Q: What surface of the target does this antibody Fv cover? The target is a bacterial DUF2325 domain-containing protein.

Its sequence is: MQISLIGGLDRLQRHYREEAQKLGIELRVYNTAETNLAAKVSHCQAVLLLTGKISHRARREVMKVARAQRIPVSMSHQCGVCAVRDCLNCLQQQGATRS

The starting design is: VH: QVQLVQSGAEVKKPGASVKVSCKASGYTFTDYEINWMRQAPGQGLEWMGWIGPDDGVIKYADKFQGRVTFTLDTSISTAYMELSRLRSDDTAVYYCARWVKEFRTSDYWGQGTLVTVSS VL: DVVMTQSPLSLPVTLGQPASISCRSSQSLQYGKTVNFLHWYLQKPGQSPQLLIYKGSNRFSGVPDRFSGSGSGTDFTLKISRVEAEDVGVYYCMQSLYSQETFGQGTKLEIK

Co-folded model of the target and the binder:
Amino acid sequence: MQISLIGGLDRLQRHYREEAQKLGIELRVYNTAETNLAAKVSHCQAVLLLTGKISHRARREVMKVARAQRIPVSMSHQCGVCAVRDCLNCLQQQGATRS
Amino acid sequence: QVQLVQSGAEVKKPGASVKVSCKASGYTFTDYEINWMRQAPGQGLEWMGWIGPDDGVIKYADKFQGRVTFTLDTSISTAYMELSRLRSDDTAVYYCARWVKEFRTSDYWGQGTLVTVSS
Amino acid sequence: DVVMTQSPLSLPVTLGQPASISCRSSQSLQYGKTVNFLHWYLQKPGQSPQLLIYKGSNRFSGVPDRFSGSGSGTDFTLKISRVEAEDVGVYYCMQSLYSQETFGQGTKLEIK
Repeated sequence: MQISLIGGLDRLQRHYREEAQKLGIELRVYNTAETNLAAKVSHCQAVLLLTGKISHRARREVMKVARAQRIPVSMSHQCGVCAVRDCLNCLQQQGATRS
Repeated sequence: QVQLVQSGAEVKKPGASVKVSCKASGYTFTDYEINWMRQAPGQGLEWMGWIGPDDGVIKYADKFQGRVTFTLDTSISTAYMELSRLRSDDTAVYYCARWVKEFRTSDYWGQGTLVTVSS
Repeated sequence: DVVMTQSPLSLPVTLGQPASISCRSSQSLQYGKTVNFLHWYLQKPGQSPQLLIYKGSNRFSGVPDRFSGSGSGTDFTLKISRVEAEDVGVYYCMQSLYSQETFGQGTKLEIK
């Protein structure tokens, strides 16, 4: 499962990837200064936005693409490793339906 | 209760345009996206794209980009699909369907509209 | 585009016997650990398609429990435990994981 994480703390990027790997998630990490976020996000299955660390422009760009491609999005104001782990778990469950 | 009623069959010449209507009832129109599909005689189903009645966001299938247009009239809970520069291989039954986020697919379909393109 | 390949394309079945339809995708349709964005439709003769199974294995409202979906990743199966006359028609698998939604070519189920 491929997820794009937008924002967060640069020092924590390895920790974010380690938590994702434990969950079987291929995590792509982009900061708010990244160019062409729309193109980079359009190939993932889900998006995690760390809203405390992204610009309004980056948020709008990502949300527009995710809507147009029906990509699930989770948002968190917190950018700690535990918060990211919890959001990744939530994203894996959003597609699940119990009969 | 959920019902999608489409406009009647049409016969067109190559190079013309056709506009198919899809009137929804039995649910809140702006809560669900409208998918468009078609089926050539004796052939399988082909996705054409969708429109979101709440925000007006549109996605076209790559094959139809530049020839198809989706529009809405939310005051009468109606979606429209217009296909331009018709060719004989555009002869098909055209369907609208209600897309449901929880299911990630369409649950209820219109009755279909036969469009015949002949010289 | 994700290519959806169904087999068989024609399926003659005796009333009351089981039937099985395979769908294979050119890309994984798995979302997360347990969910697949793979769906099954039935188009009865002269009718619009109707949803049978969504997300791999979930029966849509009103669909009899003799219909079941299974599989994950790239390989999926629709099973009918006991075929009835009303099950005649063309079965389609369809994926919605990628933005260009694609259908299989269809499997025509007939009573022999």

A: It covers a helix end and adjoining loop running from Arg67 to Pro72, and extends across Gln45 and Met1 to the helix bearing Leu91, Gln92 and Gly95. Every structure and binding effect described here is computed, not measured. Binder residues carry H: for the heavy chain or L: for the light, and residues without a prefix are the target's. Numbering is sequential along each chain and follows no antibody scheme. Each trial edits the best design so far, called the reference.

Q: Tell me if H:Asp55Asn compromises binding.

A: Yes, predicted binding is compromised. In CDR-H2, H:Asp55 forms a salt bridge with Arg67, and the variant has no reliable pose. Asparagine keeps the shape but removes the charge, which suggests that the charge is what counts.

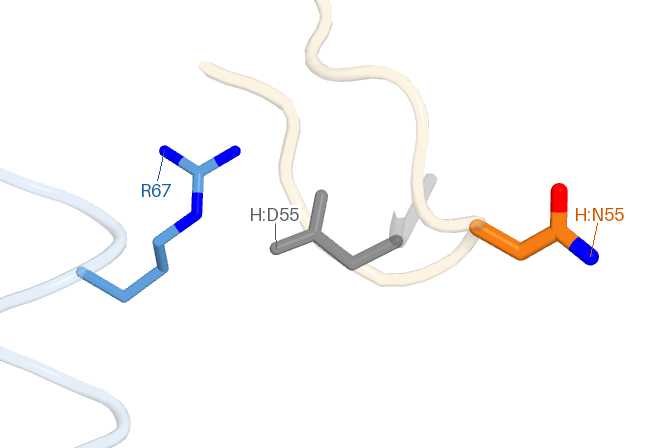
H:Asp55Asn beside Arg67, with the variant laid onto the earlier pose, the old side chain gray, the new one orange and the target's residue blue. Each close-up shows one of several predicted models, with close polar atoms joined by dashes; some don't hold up in repeat predictions, and the text doesn't count them.

Q: Does H:Arg104Trp represent an improvement in binding?

A: No, a large predicted regression. H:Arg104, in CDR-H3, hydrogen-bonds to the backbone of Arg70, whereas the variant cannot be placed with confidence. A rigid ring probably cannot stand in for a long, flexible hydrogen-bond donor.

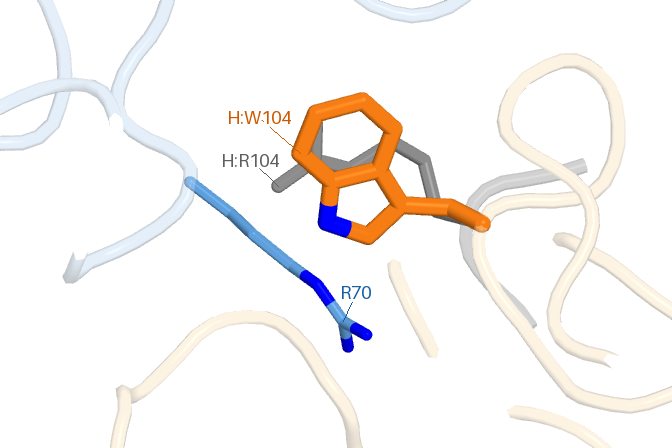
H:Arg104Trp with Arg70.

Q: Judge H:Glu33Trp + H:Glu102Thr: does binding drop?

A: Yes, it is predicted to drop. H:Glu33, in CDR-H1, forms salt bridges with Arg67 and Arg70, while H:Glu102, in CDR-H3, has no consistent contact. The variant's pose is uncertain. Losing the acid that serves both arginines is a plausible cause, but the trial does not separate the edits.

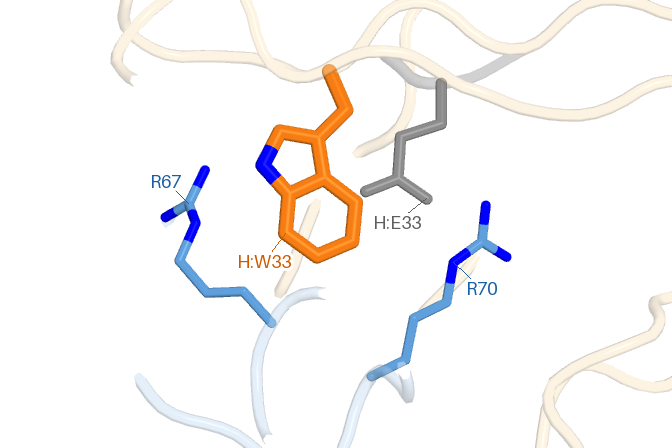
H:Glu33Trp with Arg67 and Arg70.

Q: Would L:Gly32Tyr bind less well than the reference?

A: Yes, less well by prediction. This CDR-L1 glycine only grazes Met1 and Gln92. With tyrosine no dependable pose emerges, so the contacts leave the loss unexplained.

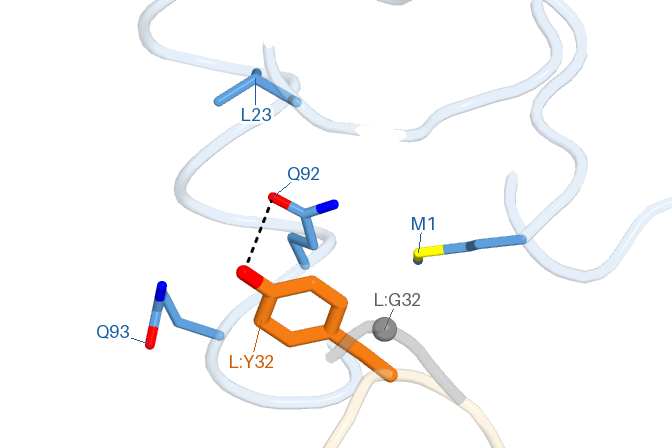
L:Gly32Tyr with Met1, Leu23, Gln92 and Gln93.

Q: Is H:Trp99Tyr an improvement over the reference?

A: No, its computed binding is on par. Either ring at this CDR-H3 position rests against Arg70, and H:Arg104 gains a contact with Ala96. Aromatic faces suit arginine's flat, charged end, and the smaller ring seems sufficient. The starting design remains the reference.

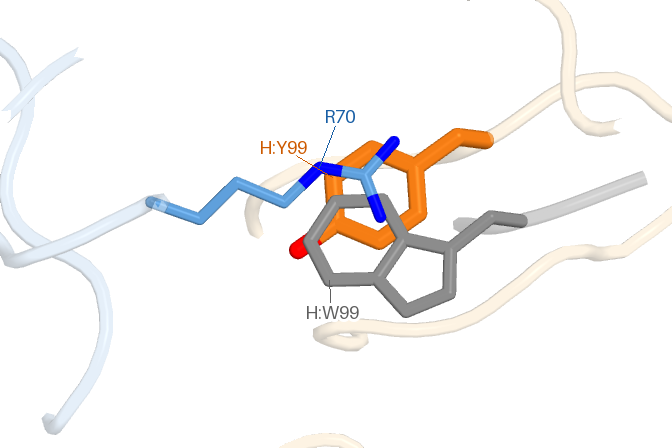
H:Trp99Tyr with Arg70.

Q: I wonder whether L:Gly32Phe makes this a weaker binder.

A: Not weaker; it is predicted to be stronger. Where glycine hardly reached the target, phenylalanine nestles against Met1, Ile3, Leu23, Ile25, Leu88, Leu91 and Gln92. Elsewhere, H:Asn35 gains a hydrogen bond to Arg70 and L:Asn58 to Thr97, H:Val57 meets Ala68, and L:Lys33 leaves Gln92.

The ring appears to fill a largely hydrophobic pocket. Tyrosine differs only by a hydroxyl, so its poorer result may reflect the cost of burying that polar group. This variant becomes the reference.

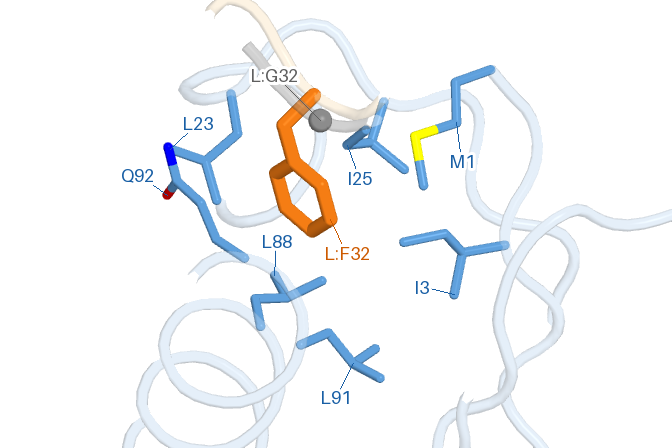
L:Gly32Phe with Met1, Ile3, Leu23, Ile25, Leu88, Leu91 and Gln92.

Q: Tell me if L:Phe32Arg + L:Lys33Leu compromises binding.

A: Yes, severely, in the prediction. In the reference, L:Phe32 occupies the pocket and neighbouring L:Lys33 just brushes Leu23 and Gly24. The variant finds no convincing pose. A charged side chain probably suits that greasy pocket badly, though the leucine may contribute too.

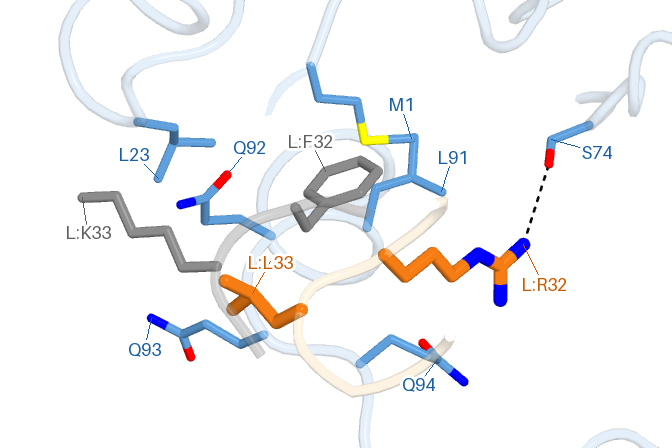
L:Phe32Arg + L:Lys33Leu with target residues including Met1, Leu23, Leu91 and Gln92.

Q: Does L:Phe37Tyr represent an improvement?

A: No, modelled binding is neither better nor worse. L:Phe37, in CDR-L1, lies against Gly95, which tyrosine only skims. L:Asn58 also loses its contacts with Thr97, and L:Ser99 its packing against Gln69, apparently at little cost. The edit is not kept.

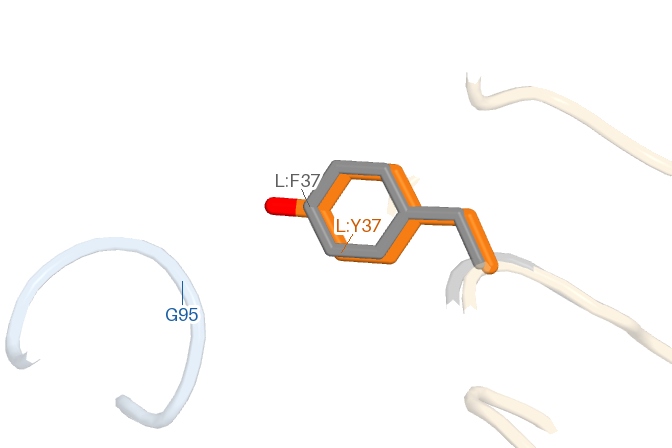
L:Phe37Tyr with Gly95.

Q: Judge L:Glu101Asp: does binding drop?

A: No, it is expected to hold steady. The CDR-L3 glutamate forms a salt bridge with Arg70, which the shorter aspartate scarcely reaches. L:Lys55 gains a hydrogen bond to the Thr97 backbone, while L:Asn58 lets go of Thr97 and L:Ser99 loses its hydrogen bond to Gln69. The bridge may be dispensable because H:Glu33 also pairs with Arg70. The reference stays.

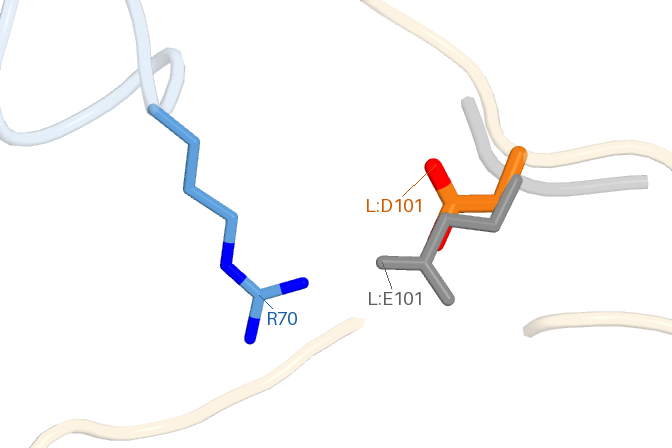
L:Glu101Asp with Arg70.

Q: Would H:Gly52Ala bind less well than the reference?

A: No, about as well, as modelled. Both residues at this CDR-H2 position make only glancing contact with Arg67. Nearby H:Asp54 gains a salt bridge to that arginine without evident benefit. The methyl seems tolerated, but is not carried forward.

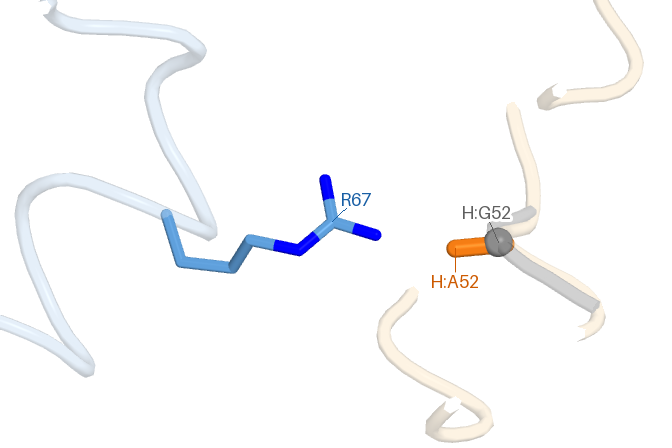
H:Gly52Ala with Arg67.

Q: Is L:Tyr31Gln an improvement over the reference?

A: No, it is a long step backward in predicted binding. In CDR-L1, L:Tyr31 lies against Met1, Pro72, Leu91 and Gly95 and hydrogen-bonds to the Leu91 backbone. The variant's placement is unresolved. Glutamine can form hydrogen bonds too, but presumably cannot replace the broad ring.

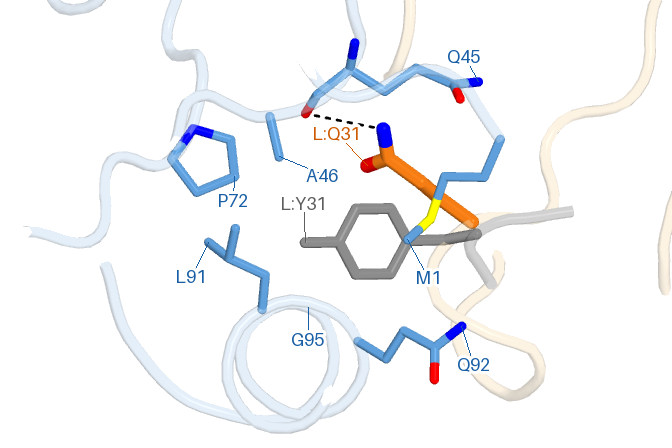
L:Tyr31Gln with target residues including Met1, Pro72, Leu91 and Gly95.

Q: Might H:Asp55Tyr + H:Lys59Ser make this a weaker binder?

A: Yes, a far weaker one by prediction. These CDR-H2 edits replace the acid paired with Arg67 and a lysine hydrogen-bonded to Gln69, and no trustworthy pose remains. The result fits the earlier sign that H:Asp55 needs its charge, although the lysine's share is unknown.

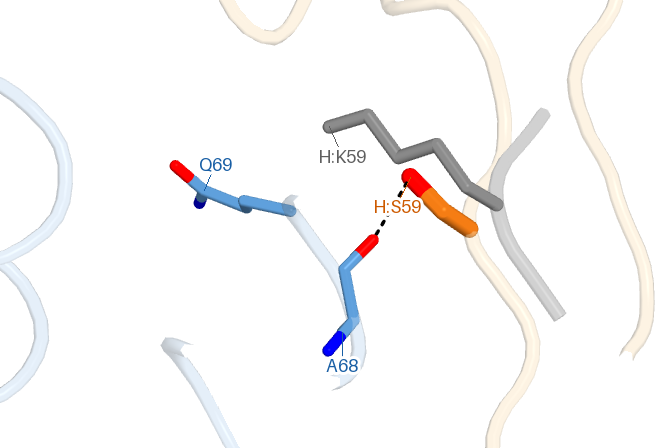
H:Lys59Ser with Ala68 and Gln69.

Q: Tell me if H:Glu33Asp compromises binding.

A: It doesn't; it strengthens predicted binding. Aspartate keeps the salt bridges to Arg67 and Arg70 and now also packs against Arg70, while H:Asn35 loses its hydrogen bond there. The shorter acid may allow a snugger fit with the same charge. This becomes the reference, with L:Phe32 retained.

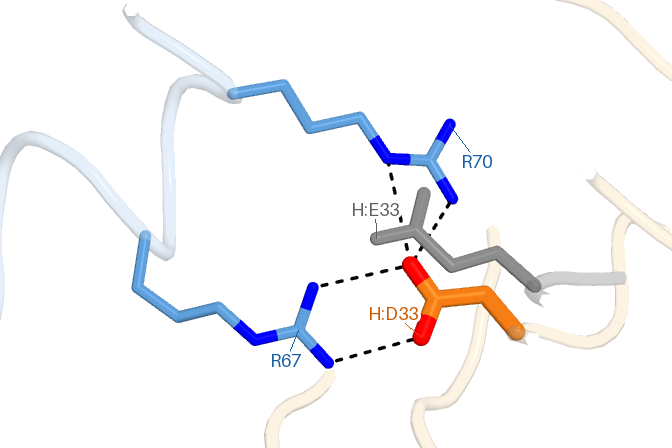
H:Glu33Asp with Arg67 and Arg70.

Q: Does L:Ser99Pro represent an improvement?

A: No, computed binding is much the same. The CDR-L3 serine both touches Gln69 and hydrogen-bonds to it. Proline keeps only the packing, so that bond appears to add little. The reference is unchanged.

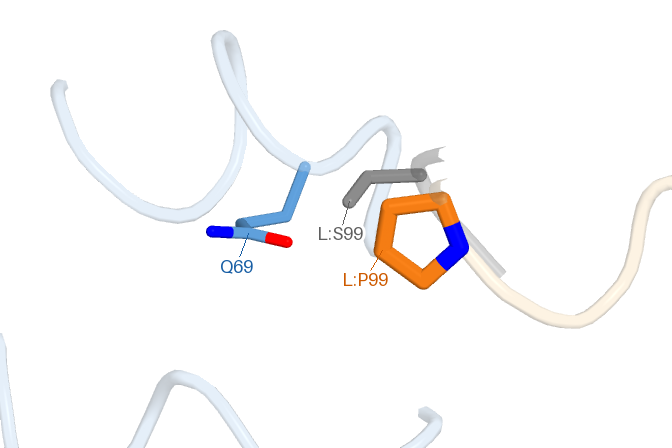
L:Ser99Pro with Gln69.

Q: Judge H:Trp99Tyr + H:Glu102Gly: does binding drop?

A: No, it is predicted to climb. H:Tyr99 rests against Arg70 as tryptophan did. Whereas H:Glu102 merely grazed Thr97, H:Gly102 makes a backbone-to-backbone hydrogen bond with the target's Ser99, and H:Phe103 and L:Tyr54 gain packing against Arg98.

Glycine's flexibility may let CDR-H3 settle along the target's tail. The tyrosine edit alone was neutral in an earlier design, which points toward glycine, but the two could act together. Both enter the reference.

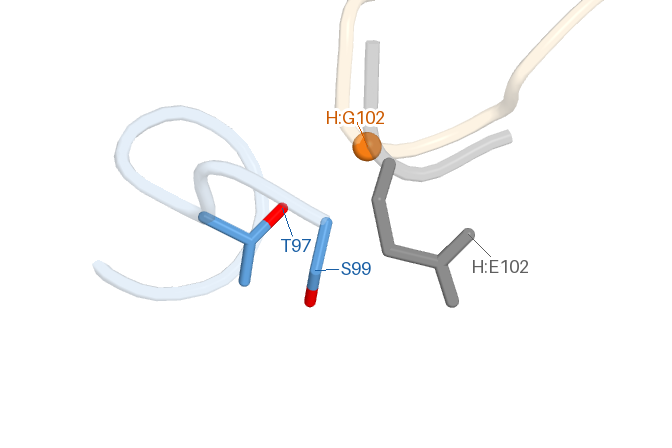
H:Glu102Gly with the target's Thr97 and Ser99.

Q: Would L:Lys55Tyr bind less well than the reference?

A: Yes, it is expected to bind less well. The CDR-L2 lysine hydrogen-bonds to the backbone of Gly95 and Thr97. Tyrosine instead lies against Gln45, and the binder adopts a different pose. Lysine's amine probably helps position the tail in a way the ring cannot.

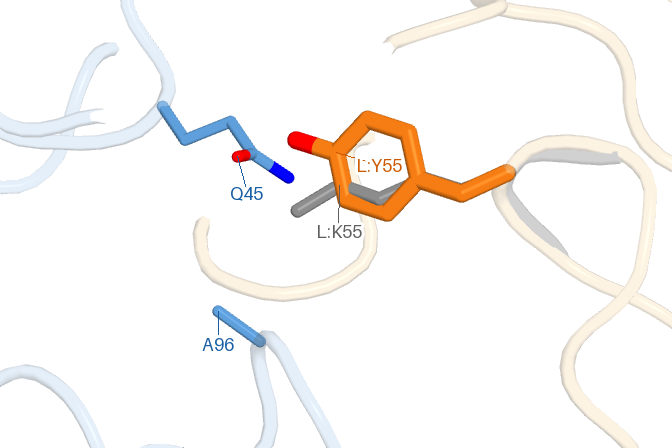
L:Lys55Tyr with Gln45 and Ala96, the old binder laid onto the new pose.

Q: Is L:Val35Ala + L:Phe37Leu an improvement over the reference?

A: No, the prediction is a large step backward. In CDR-L1, valine presses against Gly95 and Ala96, and phenylalanine against Gly95. Alanine hardly reaches Gly95, and leucine makes no lasting contact. The hydrogen bonds from H:Gly102 and H:Arg104 disappear, as does L:Tyr31's contact with Pro72, although H:Asn35 bonds to Arg70 again and L:Thr34 meets Gln92. Shrinking both side chains seems to remove support for the helix end, and neither edit can be singled out.

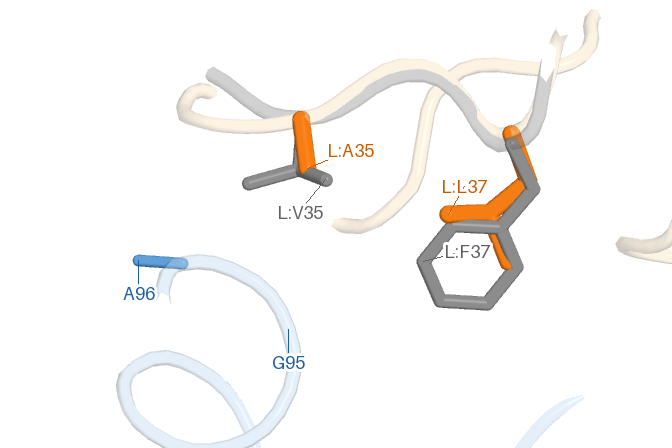
L:Val35Ala + L:Phe37Leu with Gly95 and Ala96.

Q: I wonder whether H:Arg104Leu makes this a weaker binder.

A: Yes, much weaker, as computed. The hydrogen bond to the Arg70 backbone gives way to packing against Thr97 and Arg98. L:Tyr31 gains Gln92 but loses Pro72, L:Phe37 meets Arg98 as H:Phe103 leaves it, and H:Gly102 loses its bond to the target's Ser99. Since tryptophan also fares badly here, arginine's reach and polar tip seem to matter more than hydrophobic contact.

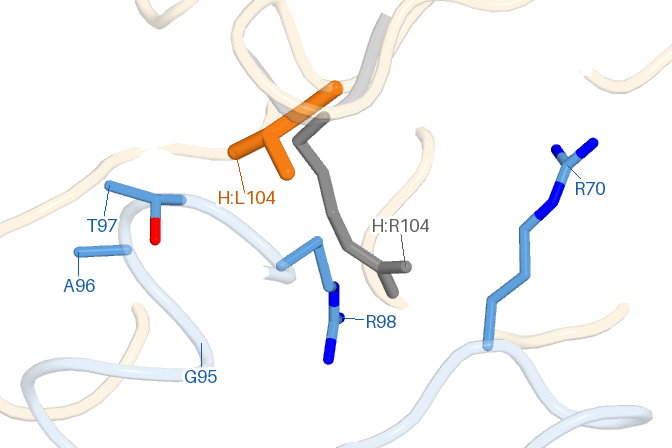
H:Arg104Leu with Arg70, Gly95, Ala96, Thr97 and Arg98.

Q: Which design is best overall?

A: The one carrying H:Glu33Asp + H:Trp99Tyr + H:Glu102Gly + L:Gly32Phe. It is predicted to bind far better than the start, with moderate confidence in the modelled interface.

Its sequence is: VH: QVQLVQSGAEVKKPGASVKVSCKASGYTFTDYDINWMRQAPGQGLEWMGWIGPDDGVIKYADKFQGRVTFTLDTSISTAYMELSRLRSDDTAVYYCARYVKGFRTSDYWGQGTLVTVSS VL: DVVMTQSPLSLPVTLGQPASISCRSSQSLQYFKTVNFLHWYLQKPGQSPQLLIYKGSNRFSGVPDRFSGSGSGTDFTLKISRVEAEDVGVYYCMQSLYSQETFGQGTKLEIK

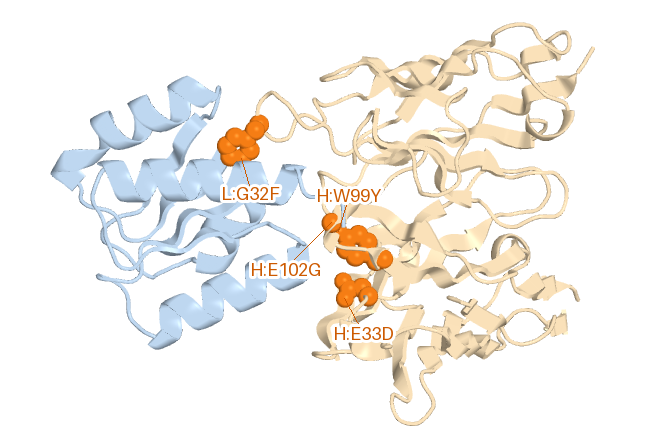
The whole final complex, with the target pale blue, the binder pale orange and side chains that differ from the start as orange spheres.

Q: What does this target want from a binder?

A: Around Arg67 and Arg70, the predictions favor acids at H:33 and H:55, with aspartate preferred to glutamate at H:33. They accept either tryptophan or tyrosine at H:99, and strongly favor arginine at H:104 to reach the Arg70 backbone.

On the hydrophobic side, they favor phenylalanine at L:32 for the pocket around Ile3, Leu23 and Leu91, tyrosine at L:31 beside it, and valine at L:35 together with an aromatic ring at L:37 near Gly95. Along the tail, they favor backbone hydrogen bonds from lysine at L:55 and glycine at H:102, the latter seen only alongside H:Tyr99. There is some latitude at H:52, L:99 and L:101.

The predictions argue against neutralizing the acids facing Arg67, putting polar or charged groups into the pocket, trimming the CDR-L1 packing surface, and trading the backbone-binding arginine or lysine for a hydrophobic or aromatic side chain.